A nanobody against ribosomal RNA small subunit methyltransferase D

The starting design was a 120-residue nanobody that sat against a surface made mostly of loops on ribosomal RNA small subunit methyltransferase D from a Gammaproteobacteria bacterium. All structures and binding outcomes here were computed, and none was tested by experiment.

Target: MNYATLMTPRPQERSVRIIGGKWRGRKIAFANGHSVRPTPSRIRETLFNWLQMDVVGARTLELFGGSGVLSFEALSRGALSADVVERDPRVSAAIEARRQELAADTVAVHTADASAWIRDATDVWDIVFVDPPFAESLLEPILQTLGPRVRAGGFVYAESAAPLPSEVIPGGFELHRQKRAASVHFALLRRQ

Starting nanobody: EVQLVESGGGLVQPGGSLRLSCTTSTSVSSLRAAGWYRQAPGKQRELVASITSSGSTLYADSMKGRFTISRDNARNTVFLEMNNLTTEDTAVYYCNAKFPLSGPGYYEYWGQGTQVTVSS

A model of the two together, with the target as the first chain:
Amino acid sequence: MNYATLMTPRPQERSVRIIGGKWRGRKIAFANGHSVRPTPSRIRETLFNWLQMDVVGARTLELFGGSGVLSFEALSRGALSADVVERDPRVSAAIEARRQELAADTVAVHTADASAWIRDATDVWDIVFVDPPFAESLLEPILQTLGPRVRAGGFVYAESAAPLPSEVIPGGFELHRQKRAASVHFALLRRQ
Amino acid sequence: EVQLVESGGGLVQPGGSLRLSCTTSTSVSSLRAAGWYRQAPGKQRELVASITSSGSTLYADSMKGRFTISRDNARNTVFLEMNNLTTEDTAVYYCNAKFPLSGPGYYEYWGQGTQVTVSS
Repeated sequence: MNYATLMTPRPQERSVRIIGGKWRGRKIAFANGHSVRPTPSRIRETLFNWLQMDVVGARTLELFGGSGVLSFEALSRGALSADVVERDPRVSAAIEARRQELAADTVAVHTADASAWIRDATDVWDIVFVDPPFAESLLEPILQTLGPRVRAGGFVYAESAAPLPSEVIPGGFELHRQKRAASVHFALLRRQ
Repeated sequence: EVQLVESGGGLVQPGGSLRLSCTTSTSVSSLRAAGWYRQAPGKQRELVASITSSGSTLYADSMKGRFTISRDNARNTVFLEMNNLTTEDTAVYYCNAKFPLSGPGYYEYWGQGTQVTVSS
């Protein structure tokens, strides 16, 4: 009896490419499953064009790590450091593996819940990325806590399923940029 | 109150070279980051090259192999060496410097700019 081994499809390696900077073209592999959805390259292109005057030398914070691609893109374009928060240990470990492959010594990966982590934080960042799972309704509560964590003149990037209502913009911030790409709305807020 | 003074711009023929200087009123050894940016008429200001406190350098893709950023701590100066210039390099070039605060964040300073014109 000749059993041909059934080819179970292997989970494909999922990756995104860094668009610009010193790592342009490098693939960032990320964990399969667990709803990891990296920010698309079109959105990243637009975002980092908006930030090109501000990313060099910046300390960045990514509160919902996922693939970590926003942090790695920022470092590729001259950011000084990144803190990346991700609550799923398997996803966090994948980010850490990419950090090691890139020798990105100024990235710190924190396995933690974003809401709890930012509540206890005392640091101040230049650029904060906030891309929570839309179904968890985390965006507004986190935005309302960020004022003390963002430098005057610094930025918050937010992704959402709908345009960001003006009442969700925390005091001391202004809407600096916004755009829609397909079903994703994204905005850049500037701290006054 | 850090002041940045750019110099070294001017008119040059295609294929020519220029060296831009950005002299700071304080030590460049304390820089968090410094960079050269440029703005051509009708275009957005764009990064040309940057250097961090660790000495790590970054260049925009179109400048790869033609431009070199460096710093001279003794002279408090950041340099941009520009070679093989083309008319597409015509722009005002700005020095930017970011200095750390004793706490979080940084002070950011811009020079007034120096014109580079590459005539065809």

Numbering is sequential along each chain, with no antibody scheme, and residues belong to the nanobody unless assigned to the target.

Framework residues Tyr37, Arg45 and Trp110 gathered around the target's Met53, while Ala33, Leu47 and Ser50 met the target's Val56, whose backbone took a hydrogen bond from Lys98. Arg32 in CDR1 and Tyr106 in CDR3 both reached the target's Asp126. Leu58 in CDR2 lay against the target's Gly21, Lys22 and Arg77, and Asp61 formed a salt bridge with the target's Arg24.

With phenylalanine in place of Arg32, the first candidate, the predicted interaction was badly undermined. The arginine had hydrogen-bonded to the backbone of the target's Gly57, rested on its Arg59 and Leu80, and formed a salt bridge with its Asp126. A phenyl ring can make neither polar interaction, which may be why no reliable pose emerged.

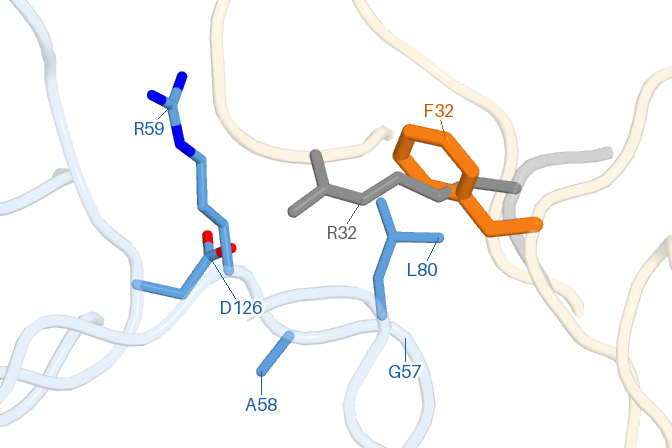
Phenylalanine (orange) in place of Arg32 (gray), with the target's Gly57, Arg59, Leu80 and Asp126 (blue). The close-ups each come from a single predicted structure, whose polar contacts are dashed; only those that persist from model to model count as bonds in the text.

Versus the working design, still the starting one, arginine in place of Gly105 was predicted to bind far worse. This CDR3 glycine had only grazed the target's Asp126 and Arg151, and the variant could not be placed with confidence. A long cation beside the target's arginine may have been unwelcome, or the loop may have needed glycine's flexibility.

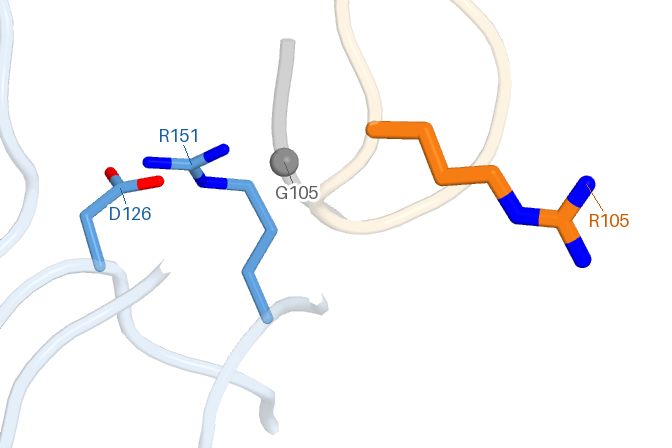
Arginine in place of Gly105, with the target's Asp126 and Arg151.

The computed affinity conferred by isoleucine in place of Ala33 trailed that of the working design by a wide margin. The alanine's methyl group in CDR1 had sat directly against the target's Val56. Isoleucine gave no dependable pose, suggesting there was no room for a larger, branched hydrophobe.

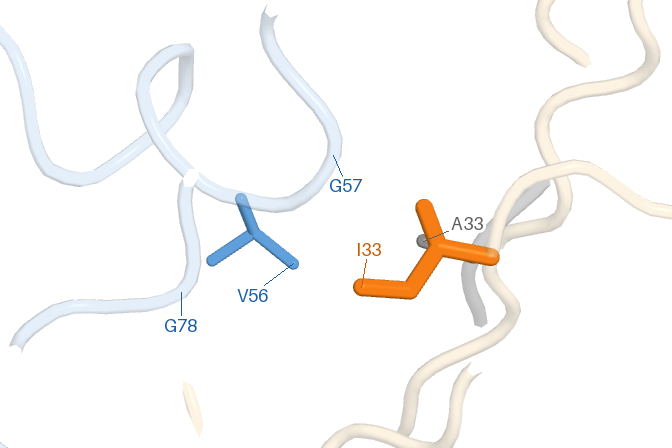
Isoleucine in place of Ala33, with the target's Val56, Gly57 and Gly78.

For glycine in place of Pro104, predicted binding was much higher, and this became the working design. Proline in CDR3 had leaned on the target's Val124, which glycine only brushed. Elsewhere, Ser56 gained a hydrogen bond to the target's Lys22, while Arg45 and Asp61 lost their packing against the target's Met53 and Arg24, respectively. Since local contact shrank, the benefit plausibly came from a freer backbone letting the nanobody settle differently.

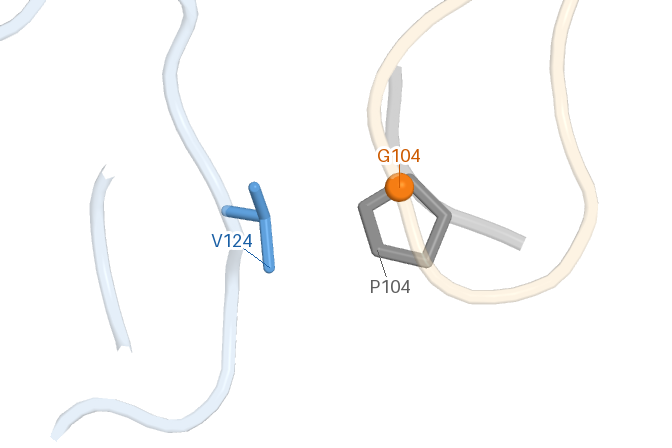
Glycine in place of Pro104, with the target's Val124.

Modelled binding with asparagine in place of Ser30 and valine in place of Leu58 worsened sharply. Position 30 in CDR1 made no lasting contact either way. The shorter valine kept the target's Arg77 but lost its Gly21 and Lys22, while Arg45 returned to the target's Met53. The cost could not be assigned to either substitution alone.

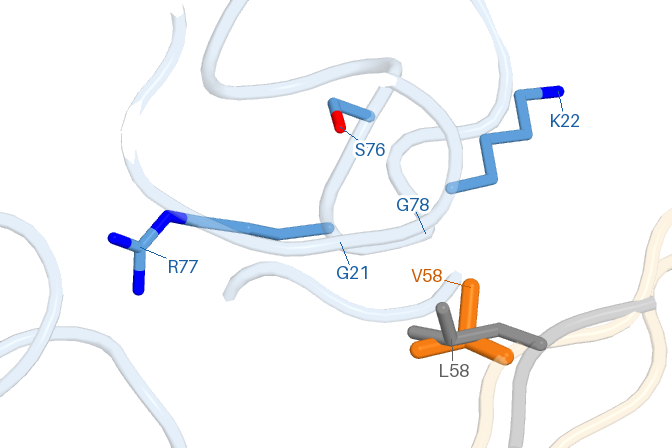
Valine in place of Leu58, with the target's Gly21, Lys22 and Arg77.

It seemed that asparagine in place of Gly105 left predicted affinity lower. Glycine had skimmed the target's Val124, Asp126 and Arg151, and asparagine pressed against the last of these. Arg45 regained the target's Met53, but Arg32 came close to the like charge of the target's Arg59, a repulsion that may have outweighed the added packing.

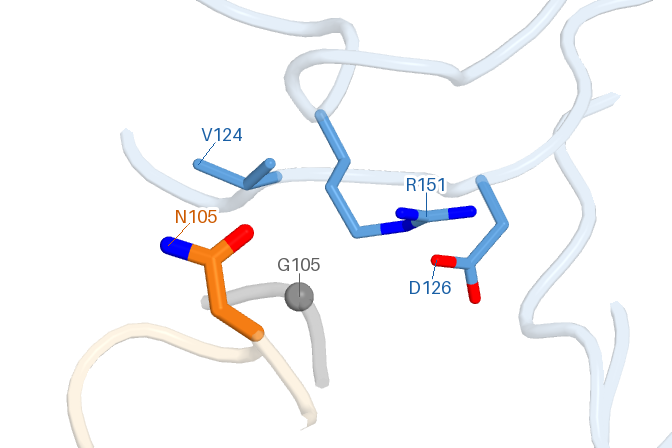
Asparagine in place of Gly105, with the target's Val124, Asp126 and Arg151.

Due to histidine in place of Tyr106, the modelled interaction was severely weakened. The tyrosine had lain against the target's Asp126 and Arg151 and hydrogen-bonded to the latter. No trustworthy pose was found with histidine, whose smaller ring probably could not reproduce the reach of the phenol.

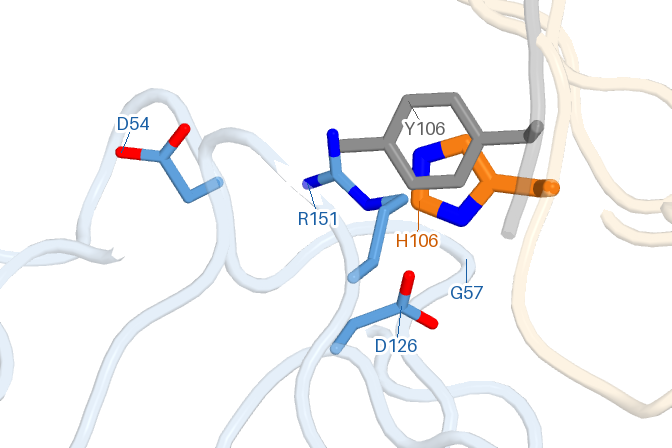
Histidine in place of Tyr106, with the target's Asp54, Gly57, Asp126 and Arg151.

Against the working design, a candidate with arginine in place of Thr52 and tyrosine in place of Gly105 was expected to bind far worse. Thr52 in CDR2 had made only glancing contact with the target's Gly57, Gly78 and Leu80, and Gly105 was just as lightly engaged. Either bulky replacement might have crowded the interface, but the pose was too uncertain to say.

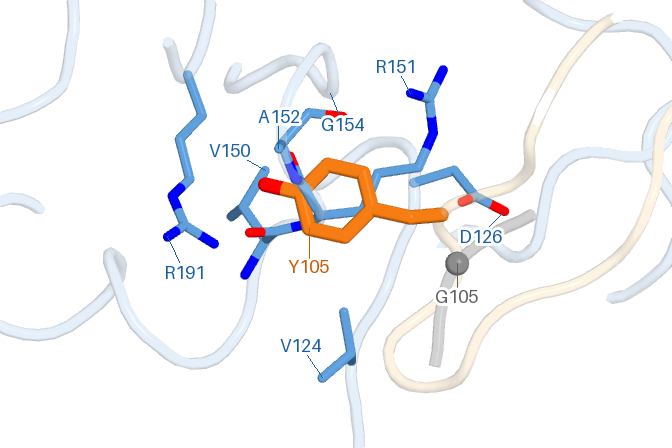
Tyrosine in place of Gly105, laid onto the earlier design's pose, with the target's Val124, Asp126 and Arg151.

The predicted affinity conferred by arginine in place of Thr57 and tyrosine in place of Gly105 fell far short of the working design's. Thr57 in CDR2 had brushed the target's Lys22, whereas arginine found no steady partner. Tyrosine settled against the target's Arg151. These modest contact changes did not explain so large a loss.

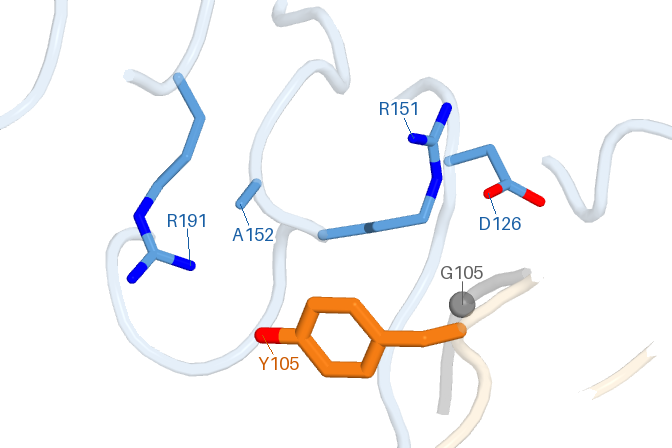
Tyrosine in place of Gly105, with the target's Asp126, Arg151, Ala152 and Arg191.

For lysine in place of Arg32, computed binding was much lower. The charge was preserved, yet no convincing pose remained. Taken with the phenylalanine result, this suggested a need for the guanidinium group itself, whose several hydrogen-bond donors could serve both the target's Gly57 backbone and its Asp126.

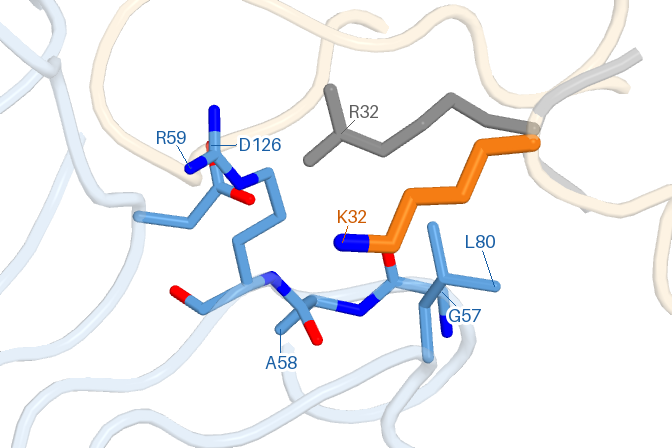
Lysine in place of Arg32, laid onto the earlier design's pose, with the target's Gly57, Arg59, Leu80 and Asp126.

Predicted binding with valine in place of Leu58 and tyrosine in place of Leu101 worsened greatly. Valine held the target's Lys22 and Arg77 but gave up its Gly21, and the pose shifted. Position 101 had no stable target contact before or after, so any effect of the tyrosine was presumably indirect, perhaps through the shape of CDR3.

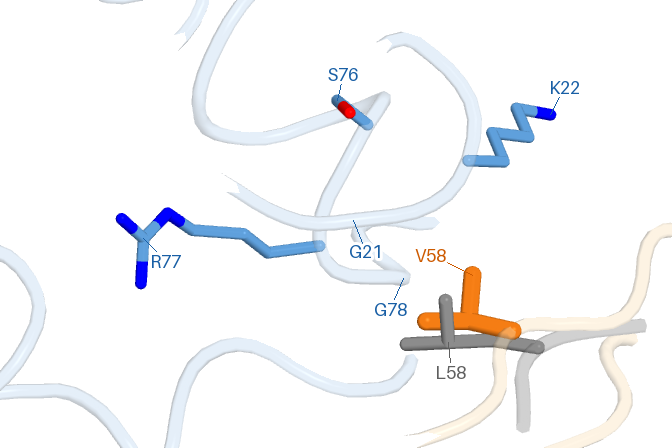
Valine in place of Leu58, with the target's Gly21, Lys22 and Arg77.

Arginine in place of Gly104 appeared to leave modelled affinity far lower. Where glycine had grazed the target's Val124, arginine made a salt bridge with its Asp123 and a backbone hydrogen bond to its Arg59, and Arg45 recovered the target's Met53. However, both Arg104 and Arg32 now lay near the target's Arg59. That cluster of positive charge, along with lost flexibility, probably cost more than the new bonds returned.

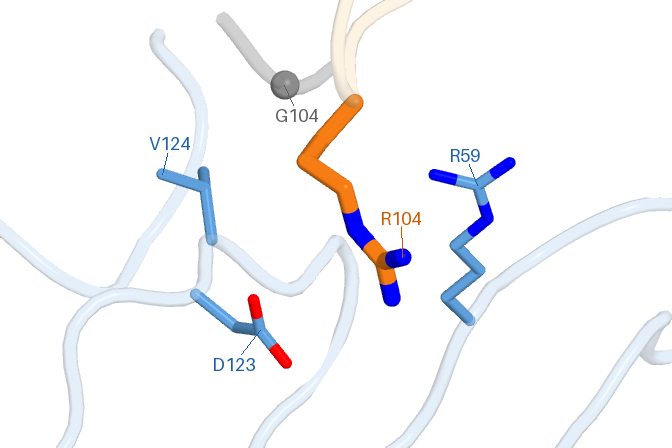
Arginine in place of Gly104, with the target's Arg59, Asp123 and Val124.

Owing to alanine in place of Thr52 and tyrosine in place of Ser56, the predicted interaction was heavily undermined. The pair removed a lightly engaged threonine and the serine that hydrogen-bonded to the target's Lys22, and no reliable pose survived. Losing that bond was a plausible cause, though neither substitution was tested alone.

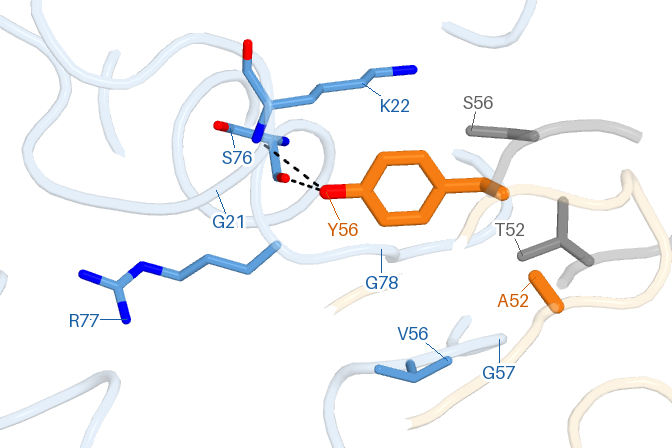
Tyrosine in place of Ser56 and alanine in place of Thr52, with the target's Lys22, Gly57, Arg77 and Gly78.

Compared with the working design, tyrosine in place of Ser54 with threonine in place of Gly105 was predicted to bind worse. Both turned faint contacts into real packing, tyrosine in CDR2 on the target's Leu80 and Thr106, and threonine on its Val124 and Arg151. The extra contact did not account for the decline, which might have reflected strain in either loop.

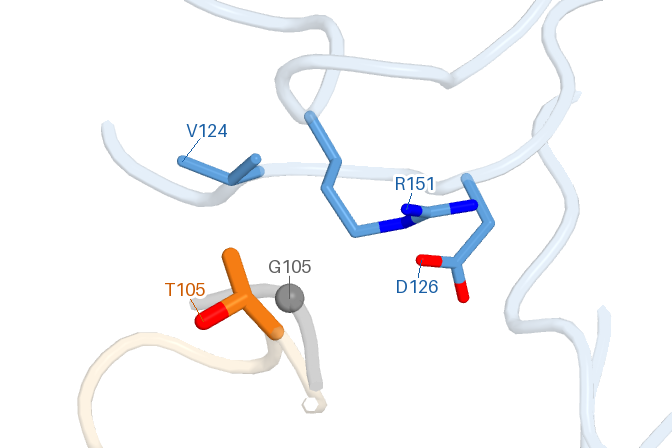
Threonine in place of Gly105, with the target's Val124, Asp126 and Arg151.

The computed affinity conferred by tryptophan in place of Gly104 lagged far behind that of the working design. Glycine's light touch on the target's Val124 gave way to a complex that could not be confidently modelled. Proline, arginine and tryptophan had all fared much worse than glycine here, pointing to a need for smallness or backbone freedom.

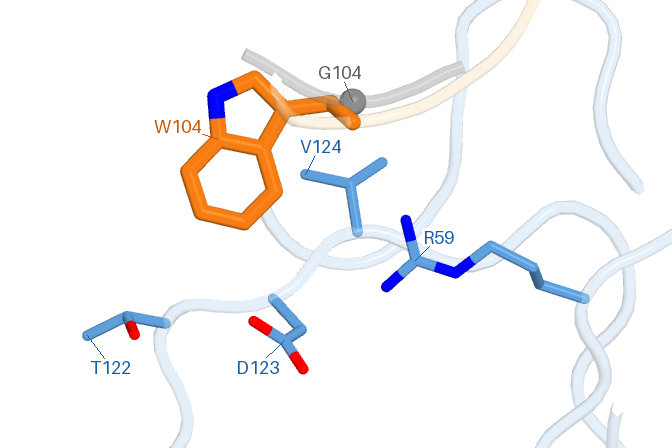
Tryptophan in place of Gly104, with the target's Arg59, Asp123 and Val124.

For valine in place of Leu58 and aspartate in place of Tyr107, predicted binding was higher, and both joined Gly104 in the working design. Valine retained the target's Lys22 and Arg77 without its Gly21, Thr52 closed onto the target's Leu80, and Asp61 again rested on the target's Arg24. Position 107 in CDR3 had no steady contact in either form. Valine had also appeared in two much poorer candidates, so its partner substitution seemed to matter, but the aspartate's own contribution was never isolated.

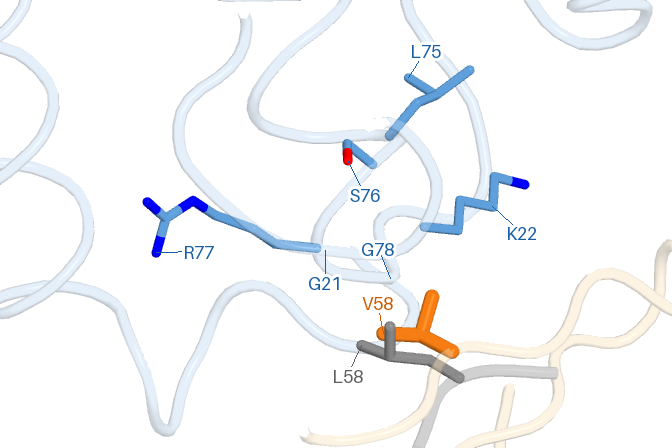
Valine in place of Leu58, with the target's Gly21, Lys22 and Arg77.

Modelled binding with valine in place of Thr52 held about level, and the working design kept its threonine. These similarly shaped side chains both lay against the target's Leu80, suggesting that shape mattered here more than the hydroxyl.

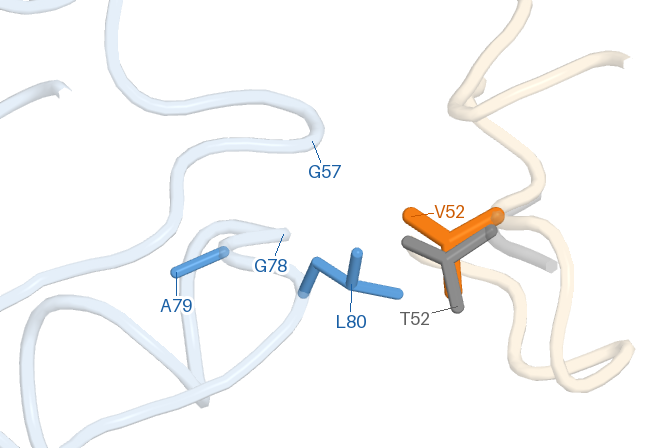
Valine in place of Thr52, with the target's Gly57, Gly78 and Leu80.

It seemed that aspartate in place of Val58 and glutamate in place of Lys98 left predicted affinity far lower, so neither was kept. No credible pose was found. Aspartate removed a nonpolar contact with the target's Lys22 and Arg77, while a glutamate side chain in CDR3 could not donate lysine's hydrogen bond to the target's Val56 backbone. Either could have been responsible.

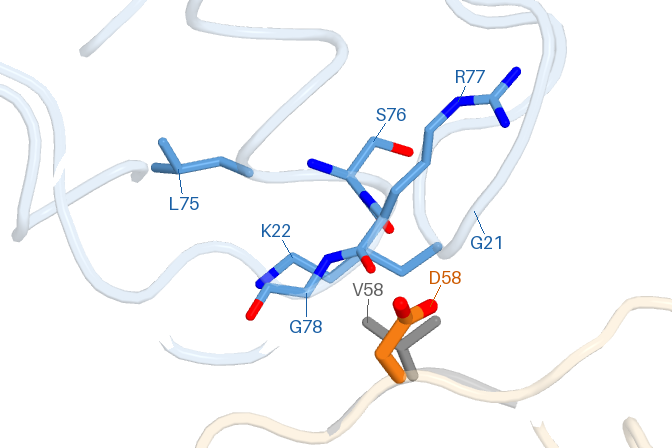
Aspartate in place of Val58, laid onto the earlier design's pose, with the target's Gly21, Lys22 and Arg77.

The best design overall carried glycine in place of Pro104, valine in place of Leu58 and aspartate in place of Tyr107. It was predicted to bind far better than the start, with a confidently modelled interface.

Final nanobody: EVQLVESGGGLVQPGGSLRLSCTTSTSVSSLRAAGWYRQAPGKQRELVASITSSGSTVYADSMKGRFTISRDNARNTVFLEMNNLTTEDTAVYYCNAKFPLSGGGYDEYWGQGTQVTVSS

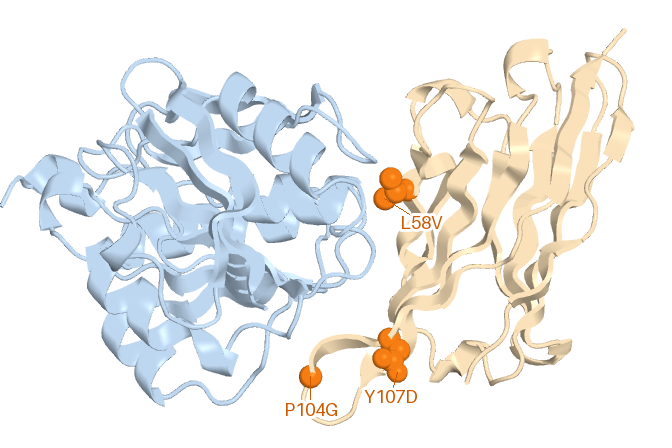
The final complex, with the target pale blue, the nanobody pale orange and side chains that differ from the start as orange spheres.

For this target, the predictions favored a binder that surrounded the target's Met53 with Tyr37, Arg45 and Trp110, and the target's Val56 with Leu47, Ser50 and a small Ala33. The polar anchors were Arg32, spanning the target's Gly57 backbone and Asp126, and Tyr106 at the target's Arg151. Lys98, Ser56 and Asp61 added bonds to the target's Val56 backbone, Lys22 and Arg24, respectively, though none was varied alone. Threonine or valine suited position 52, and an aliphatic residue served at 58. The predictions favored glycine at both 104 and 105, even where a side chain would add contacts. They argued against bulk at 33, against even lysine at 32 or histidine at 106, and against further positive charge near the target's Arg59.